Side-chain changes in a minibinder against a Vagococcus transaldolase family protein

A tyrosine in a surface loop marks this site on a transaldolase family protein from Vagococcus, with an arginine nearby and a helix bearing leucines and a glutamate alongside. The starting binder, 65 residues long, lay across the site with two helices. All structures and binding effects were estimated by modelling, and none was tested experimentally.

Target sequence: MASIKQSHPETSLLATAIYSAEQMYLAALAGCQYIAPYVNRMQVAGIDPYEEIHLARTFIDQKDLTAQIMGASFKNTRQIKKSYQAGAHVTTVAPDVLKQMSTQTIVEQAIAQFEKDSRSLS

Starting binder sequence: SPIIAALLAAIAVLQKPIDSIADELEDDEDDDEERKEKKKIVKGLIKTQTKLTRLAIRLIEEENN

Modelled complex:
């Protein structure tokens, strides 16, 4: 998966730290491959990040642009889920959010092992 | 186009103060009045950046036609 590093560093300034659907669309028109809305920062600024992601995804799809929306600036896993639901293609994950995801996975693994053990008893 | 380039530069210049204020709002250490003032300032900066962005998009789309 090609990164913004293959393009000009100044172009990546247009594609990161995004706070509006218009910024995402501008970066897509400029040819950026990855466009990074800052989800939690948008929320604390009083902007609905999921509405903005949805609008930008609609424009990208309608114009057949190749840009991918890479959700960023997450404080919790619900923001990640809602970003995908809104139309984000990929996400970046901070270490503390990654820890939350690992804890949930450990619980899912324990449930799966319990189901396996129950089947063996049959 | 020199006009499009100038708009892109202005959009980029606004990025750092917007990020800085949003980062401060994430820390949640200010009192209610400080948070209200920061939120007002950052929303104004984002609104200005959005207007410049819309104009840049319009001009880019006109050149592609």
């Amino acid at each position: 998966m090609a990164s913004i590093k293959q393009s000009h560093p100044e172009t990546s300034l247009l594609a990161t730290a995004i706070y509006s659907a218009e910024q995402m669309y501008l970066a897509a028109l400029a040819g950026c491959q990855y466009i990074a809305p800052y989800v939690n920062r948008m929320q604390v600024a009083g902007i609905d990040p999921y509405e903005e992601i949805h609008l930008a995804r609609t424009f990208i799809d309608q114009k057949d642009l190749t840009a991918q929306i890479m959700g960023a600036s997450f404080k919790n896993t619900r923001q990640i889920k809602k970003s995908y639901q809104a139309g984000a293609h990929v996400t970046t994950v901070a270490p503390d959010v990654l820890k939350q995801m690992s804890t949930q996975t450990i619980v899912e693994q324990a449930i799966a092992q319990f189901e396996k053990d129950s089947r063996s008893l049959s | 186009s020199p006009i499009i380039a100038a708009l892109l530069a202005a959009i980029a210049v606004l990025q750092k103060p917007i990020d800085s204020i949003a980062d401060e709002l994430e820390d949640d250490e200010d009192d209610d009045e400080e948070r209200k003032e920061k939120k007002k300032i950052v929303k104004g900066l984002i609104k200005t950046q959005t207007k410049l962005t819309r104009l840049a998009i319009r001009l880019i789309e006109e050149e592609n036609n």

Each variant was made from, and compared with, the best design up to that point, called the template. Changes always refer to binder residues.

Gln15→Trp + Ile18→Met altered the first helix, where Gln15 hydrogen-bonded to target Gln23 and the Ala17 backbone, and Ile18 touched target Tyr19. Predicted binding became far worse. Methionine still met Tyr19, while tryptophan kept the backbone bond and reached more of the target but lost the bond to Gln23. That loss may have mattered, although the changes were not separated.

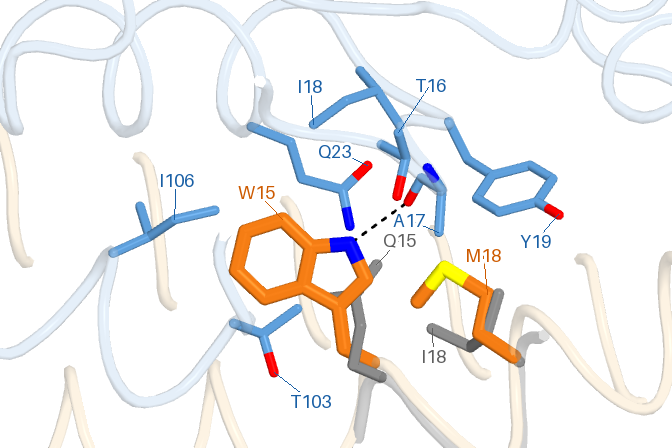
Gln15→Trp + Ile18→Met near target Ala17, Tyr19 and Gln23, with the old binder laid onto the new pose, old side chains gray, new ones orange and target residues blue. Each close-up shows one of several predicted models, with close polar atoms joined by dashes; the description keeps to bonds found in a majority of the models.

Ala22→Asn + Lys43→Phe replaced a first-helix alanine against target Tyr19 and Arg41 and a second-helix lysine that grazed target Ala45 and Gly46. The pair was likely detrimental to binding. Asparagine hydrogen-bonded to Tyr19 and phenylalanine met target Ile47, but binder Leu8, Gln15 and Asp23 lost packing, suggesting that the larger groups disturbed the fit.

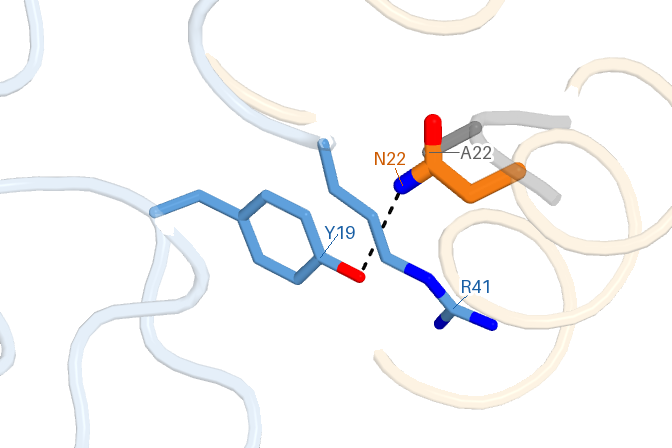
Ala22→Asn beside target Tyr19 and Arg41.

Thr53→Leu changed a second-helix residue resting on target Glu22 and Leu26. Predicted affinity was higher, and this variant became the template. Leucine kept those neighbours and added target Gln23, probably covering this patch more fully with nonpolar surface. Elsewhere, binder Leu8 and Gln15 lost some packing, and Glu61 traded a hydrogen bond with target Tyr25 for a salt bridge with Lys63.

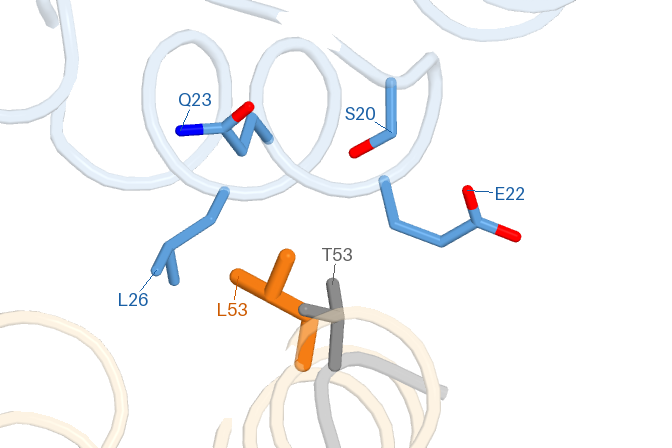
Thr53→Leu among target Ser20, Glu22, Gln23 and Leu26.

Leu25→Glu put a charge on the first helix where leucine had leaned against target Val44. The variant was modelled to associate far less readily. Glutamate left Val44 and only brushed target Asn40, and binder Glu26 lost its hydrogen bond to Asn40. A carboxylate was presumably a poor partner for the nonpolar valine.

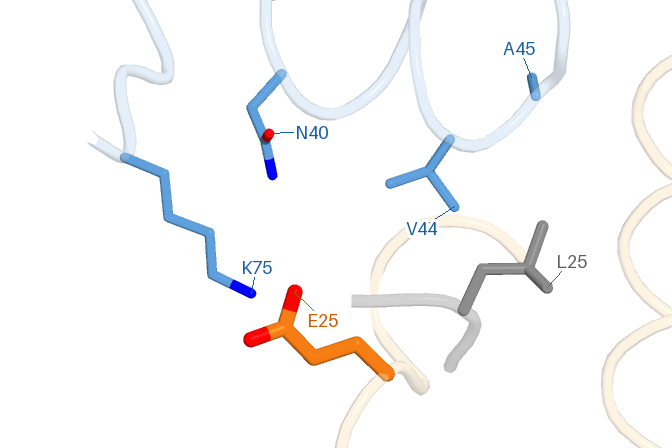
Leu25→Glu near target Asn40 and Val44.

Leu8→Ala + Leu25→Ile changed first-helix leucines that touched target Leu26 and Val44, respectively. Together they were predicted to leave the binder far less able to bind. Isoleucine still reached Val44, whereas alanine made no lasting contact. Lost hydrophobic burial at position 8 was a plausible cause, but a cost from isoleucine's branched shape could not be excluded.

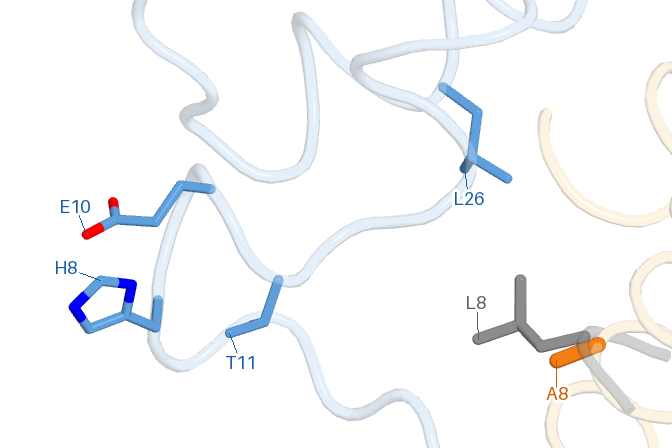
Leu8→Ala with target His8, Glu10, Thr11 and Leu26.

Ile57→Tyr enlarged a second-helix residue nestled among target Glu22, Tyr25, Leu26 and Leu29. The complex was expected to form far less readily. Tyrosine retained only Leu26, and the bond from binder Gln15 to target Gln23 and the Glu61 salt bridge disappeared. The ring seemed too bulky for this spot.

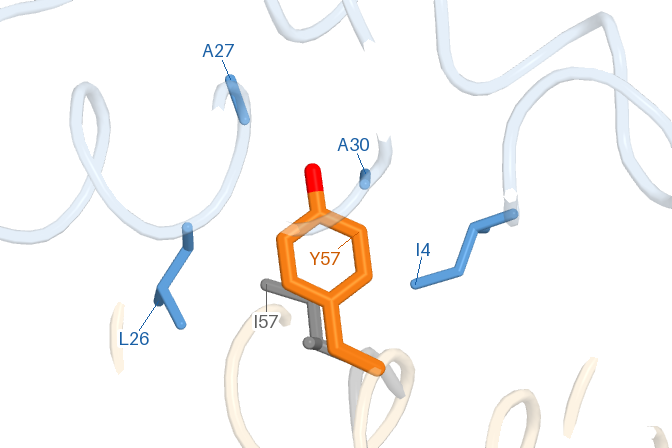
Ile57→Tyr near target Leu26, Ala27 and Ala30, with the old binder laid onto the new pose.

Leu53→Gln placed a polar group where leucine covered target Glu22, Gln23 and Leu26. Here, predicted binding got much worse. Glutamine kept these neighbours and even hydrogen-bonded to target Ser20 and the Gln23 backbone. Those bonds apparently did not repay the cost of stripping water from an amide and giving up leucine's hydrophobic surface.

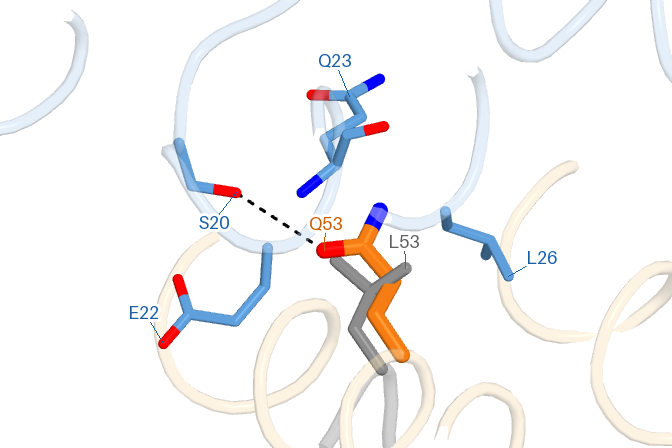
Leu53→Gln among target Ser20, Glu22, Gln23 and Leu26.

Asp19→Val replaced a first-helix aspartate hydrogen-bonded to target Tyr19. Relative to the template, the change was likely harmful to binding. Valine only skimmed target Ala17 and Tyr19, and binder Ala22 lost contact with target Arg41. The tyrosine's hydroxyl probably favored a polar partner.

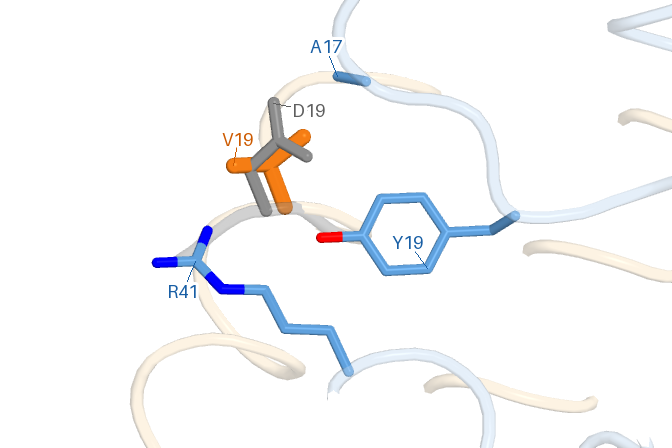
Asp19→Val near target Ala17, Tyr19 and Arg41.

Glu26→Asn shortened and neutralized a first-helix residue that formed a salt bridge with target Arg41, hydrogen-bonded to Asn40 and Ser73, and touched Val44. Computed affinity was lower. Asparagine still bonded to Asn40 and lay against Arg41, but the other interactions vanished, suggesting that both charge and reach mattered.

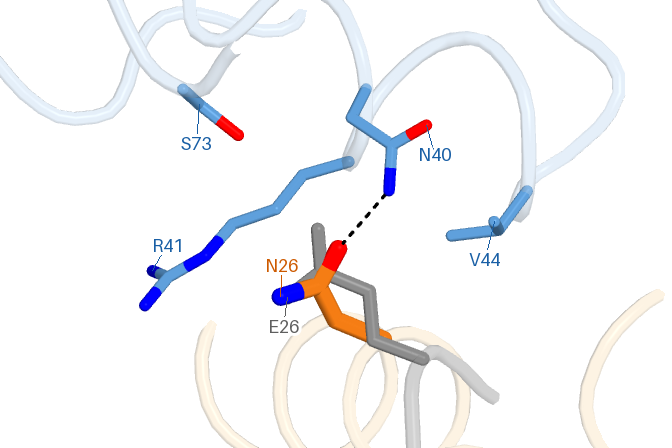
Glu26→Asn among target Asn40, Arg41, Val44 and Ser73.

Glu26→Tyr substituted a ring for the same glutamate, the partner of target Asn40, Arg41, Val44 and Ser73. In the model, this variant associated far less readily. Tyrosine merely rested against Arg41, and a new salt bridge from binder Asp23 to target Lys99 evidently did not compensate. Unlike asparagine, it also lost the Asn40 bond, which may explain the steeper decline.

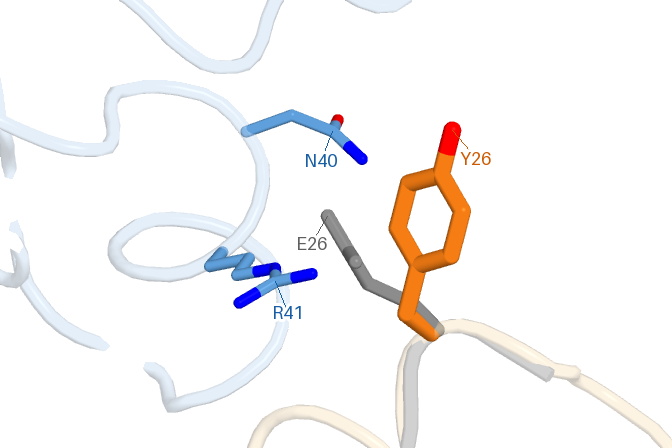
Glu26→Tyr beside target Asn40 and Arg41, with the old binder laid onto the new pose.

Leu53→Tyr + Glu61→Ser changed the leucine over target Glu22, Gln23 and Leu26 and the second-helix glutamate paired with target Lys63. The resulting binder was predicted to be much less able to bind. Tyrosine kept the leucine's neighbours and serine had no stable partner, while binder Ile57 left target Leu29 and Gln15 lost its bond to Gln23. Crowding, the missing salt bridge or both could have been responsible.

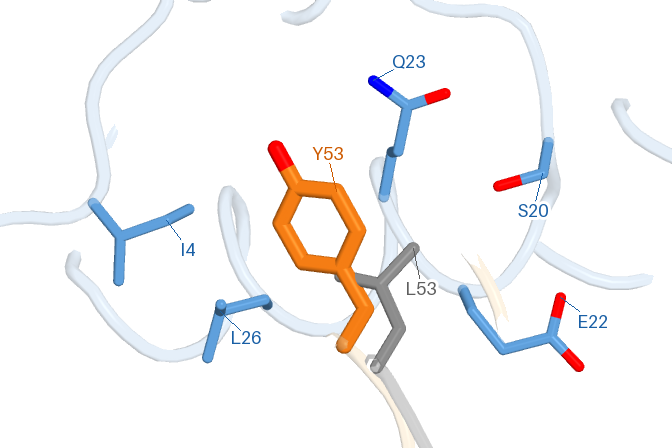
Leu53→Tyr with target Ser20, Glu22, Gln23 and Leu26.

Leu25→Ile + Thr50→Tyr altered the leucine against target Val44 and a second-helix threonine against target Glu22. With both changes, the complex was expected to form far less readily. The binder could not be placed reliably on the target, so no contacts were available to explain the result.

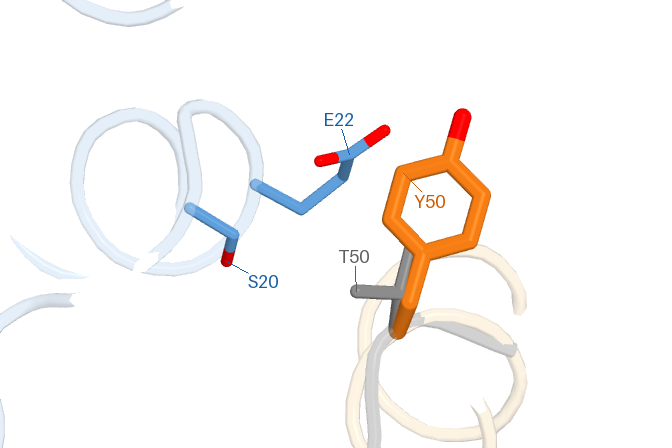
Thr50→Tyr near target Ser20 and Glu22, with the variant laid onto the earlier design's pose.

Lys43→Gln + Thr50→Lys replaced the lysine at the fringe of target Ala45 and Gly46 and the threonine against target Glu22. Predicted binding improved, and this variant became the template. Gln43 hydrogen-bonded to the Ala45 backbone, while Lys50 ran along target Ser20 and Glu22 and formed a salt bridge with Glu52. Binder Ile11 also met target Leu14, although Ile57 left Glu22. A positive charge plausibly suited this acidic patch, but neither change was tested alone.

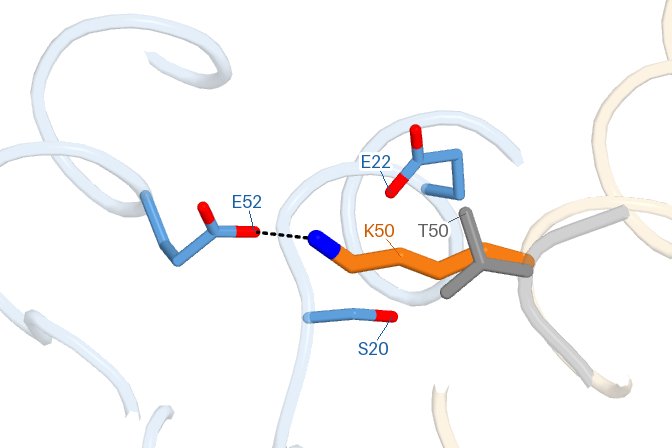
Thr50→Lys with target Ser20, Glu22 and Glu52.

Lys50→Thr + Leu53→Ala shrank the lysine paired with target Glu52 and the leucine over target Glu22, Gln23 and Leu26. This combination was likely unfavorable for binding. Threonine hydrogen-bonded to target Ser20 and touched Glu22, and alanine reached only Glu22. Extra packing by binder Leu8 and Gln15 apparently did not offset the lost salt bridge and nonpolar cover.

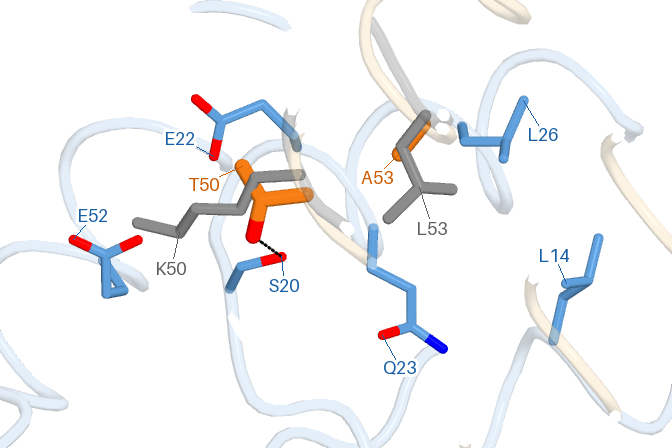
Lys50→Thr + Leu53→Ala near target Ser20, Glu22, Gln23, Leu26 and Glu52.

Glu63→Ala trimmed a residue near the end of the second helix that had only fleeting contact with target His8. Predicted affinity was similar, and the template was retained. Alanine had no consistent partner, and binder Lys50 gained a salt bridge with target Glu22. Position 63 appeared to lie outside the working interface.

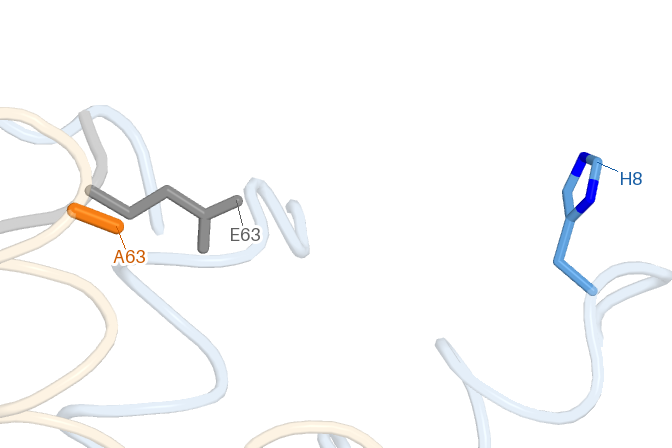
Glu63→Ala near target His8.

Glu26→Arg + Lys50→Ile changed the binder residues salt-bridged to target Arg41 and Glu52, respectively. The variant was computed to associate far less readily. Arg26 brought a positive charge close to Arg41, and isoleucine touched target Ser20 and Glu22 but could not pair with Glu52. Repulsion fitted the other results at position 26, although its share of the loss was not isolated.

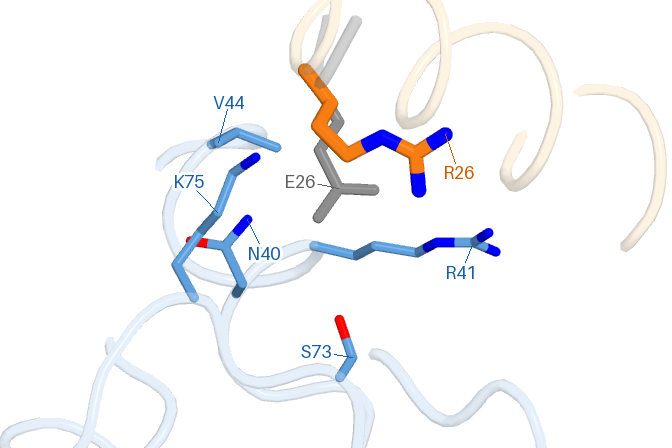
Glu26→Arg among target Asn40, Arg41, Val44, Ser73 and Lys75.

Ile57→Trp enlarged the isoleucine lying against target Tyr25, Leu26 and Leu29. The change was predicted to leave the binder far less able to bind. Tryptophan kept Tyr25 and Leu29 and reached target Phe59, but lost Leu26, and binder Ile11 parted from target Leu14. As with tyrosine, a large ring seemed to fit poorly.

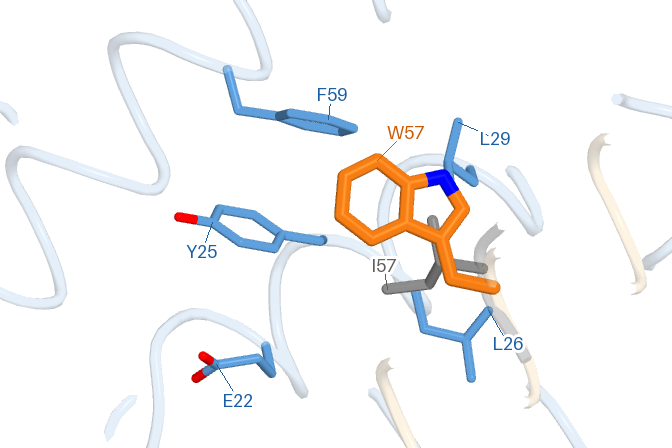
Ile57→Trp with target Tyr25, Leu26, Leu29 and Phe59.

Asp23→Ser removed a first-helix carboxylate that formed a salt bridge with target Arg41. The complex was expected to form about as readily, and the change was not kept. Serine hardly reached Arg41, and binder Ile11 lost contact with target Leu14. This salt bridge appeared dispensable, perhaps because binder Glu26 also paired with the arginine.

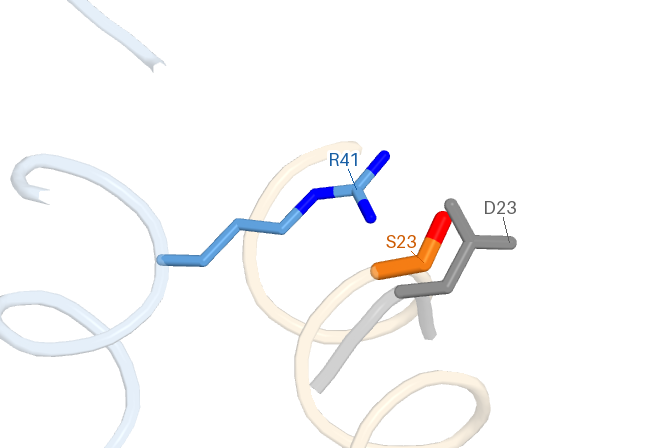
Asp23→Ser beside target Arg41.

The best design overall carried Lys43→Gln + Thr50→Lys + Thr53→Leu. It was predicted to bind far better than the starting design, and its interface was modelled with confidence.

Final binder sequence: SPIIAALLAAIAVLQKPIDSIADELEDDEDDDEERKEKKKIVQGLIKTQKKLLRLAIRLIEEENN

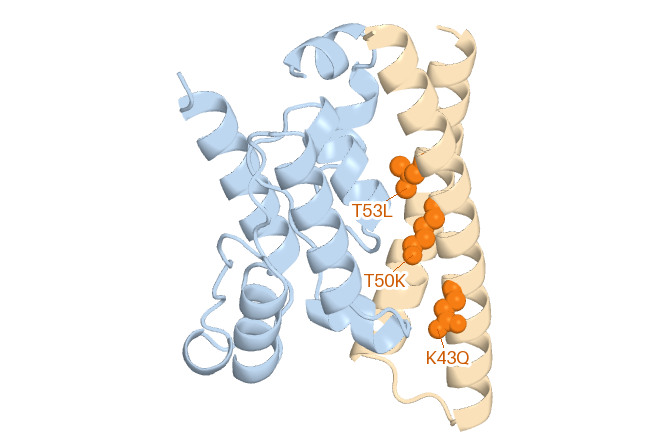
The final complex, with the target pale blue, the binder pale orange and side chains that differ from the start as orange spheres.

The predictions favored medium-sized aliphatic side chains against the target helix bearing Leu26: leucine at binder position 53 and isoleucine at 57. They also favored leucine at 25 against target Val44. Glutamine at 53, aromatic rings at 57 and glutamate at 25 were strongly disfavored, and extra hydrogen bonds or contacts did not by themselves signal improvement.

Around these nonpolar contacts, the models preferred a long acidic side chain at binder position 26, reaching target Arg41 and Asn40, and aspartate at 19 for target Tyr19. Lysine at 50, facing target Glu22 and Glu52, and glutamine at 43, bonding to the target Ala45 backbone, were favored as a pair. Paired changes also suggested, less firmly, keeping binder Leu8, Gln15 and a small residue at 22, and avoiding a positive charge beside target Arg41. Binder positions 23 and 63 accepted smaller, uncharged residues with little predicted effect.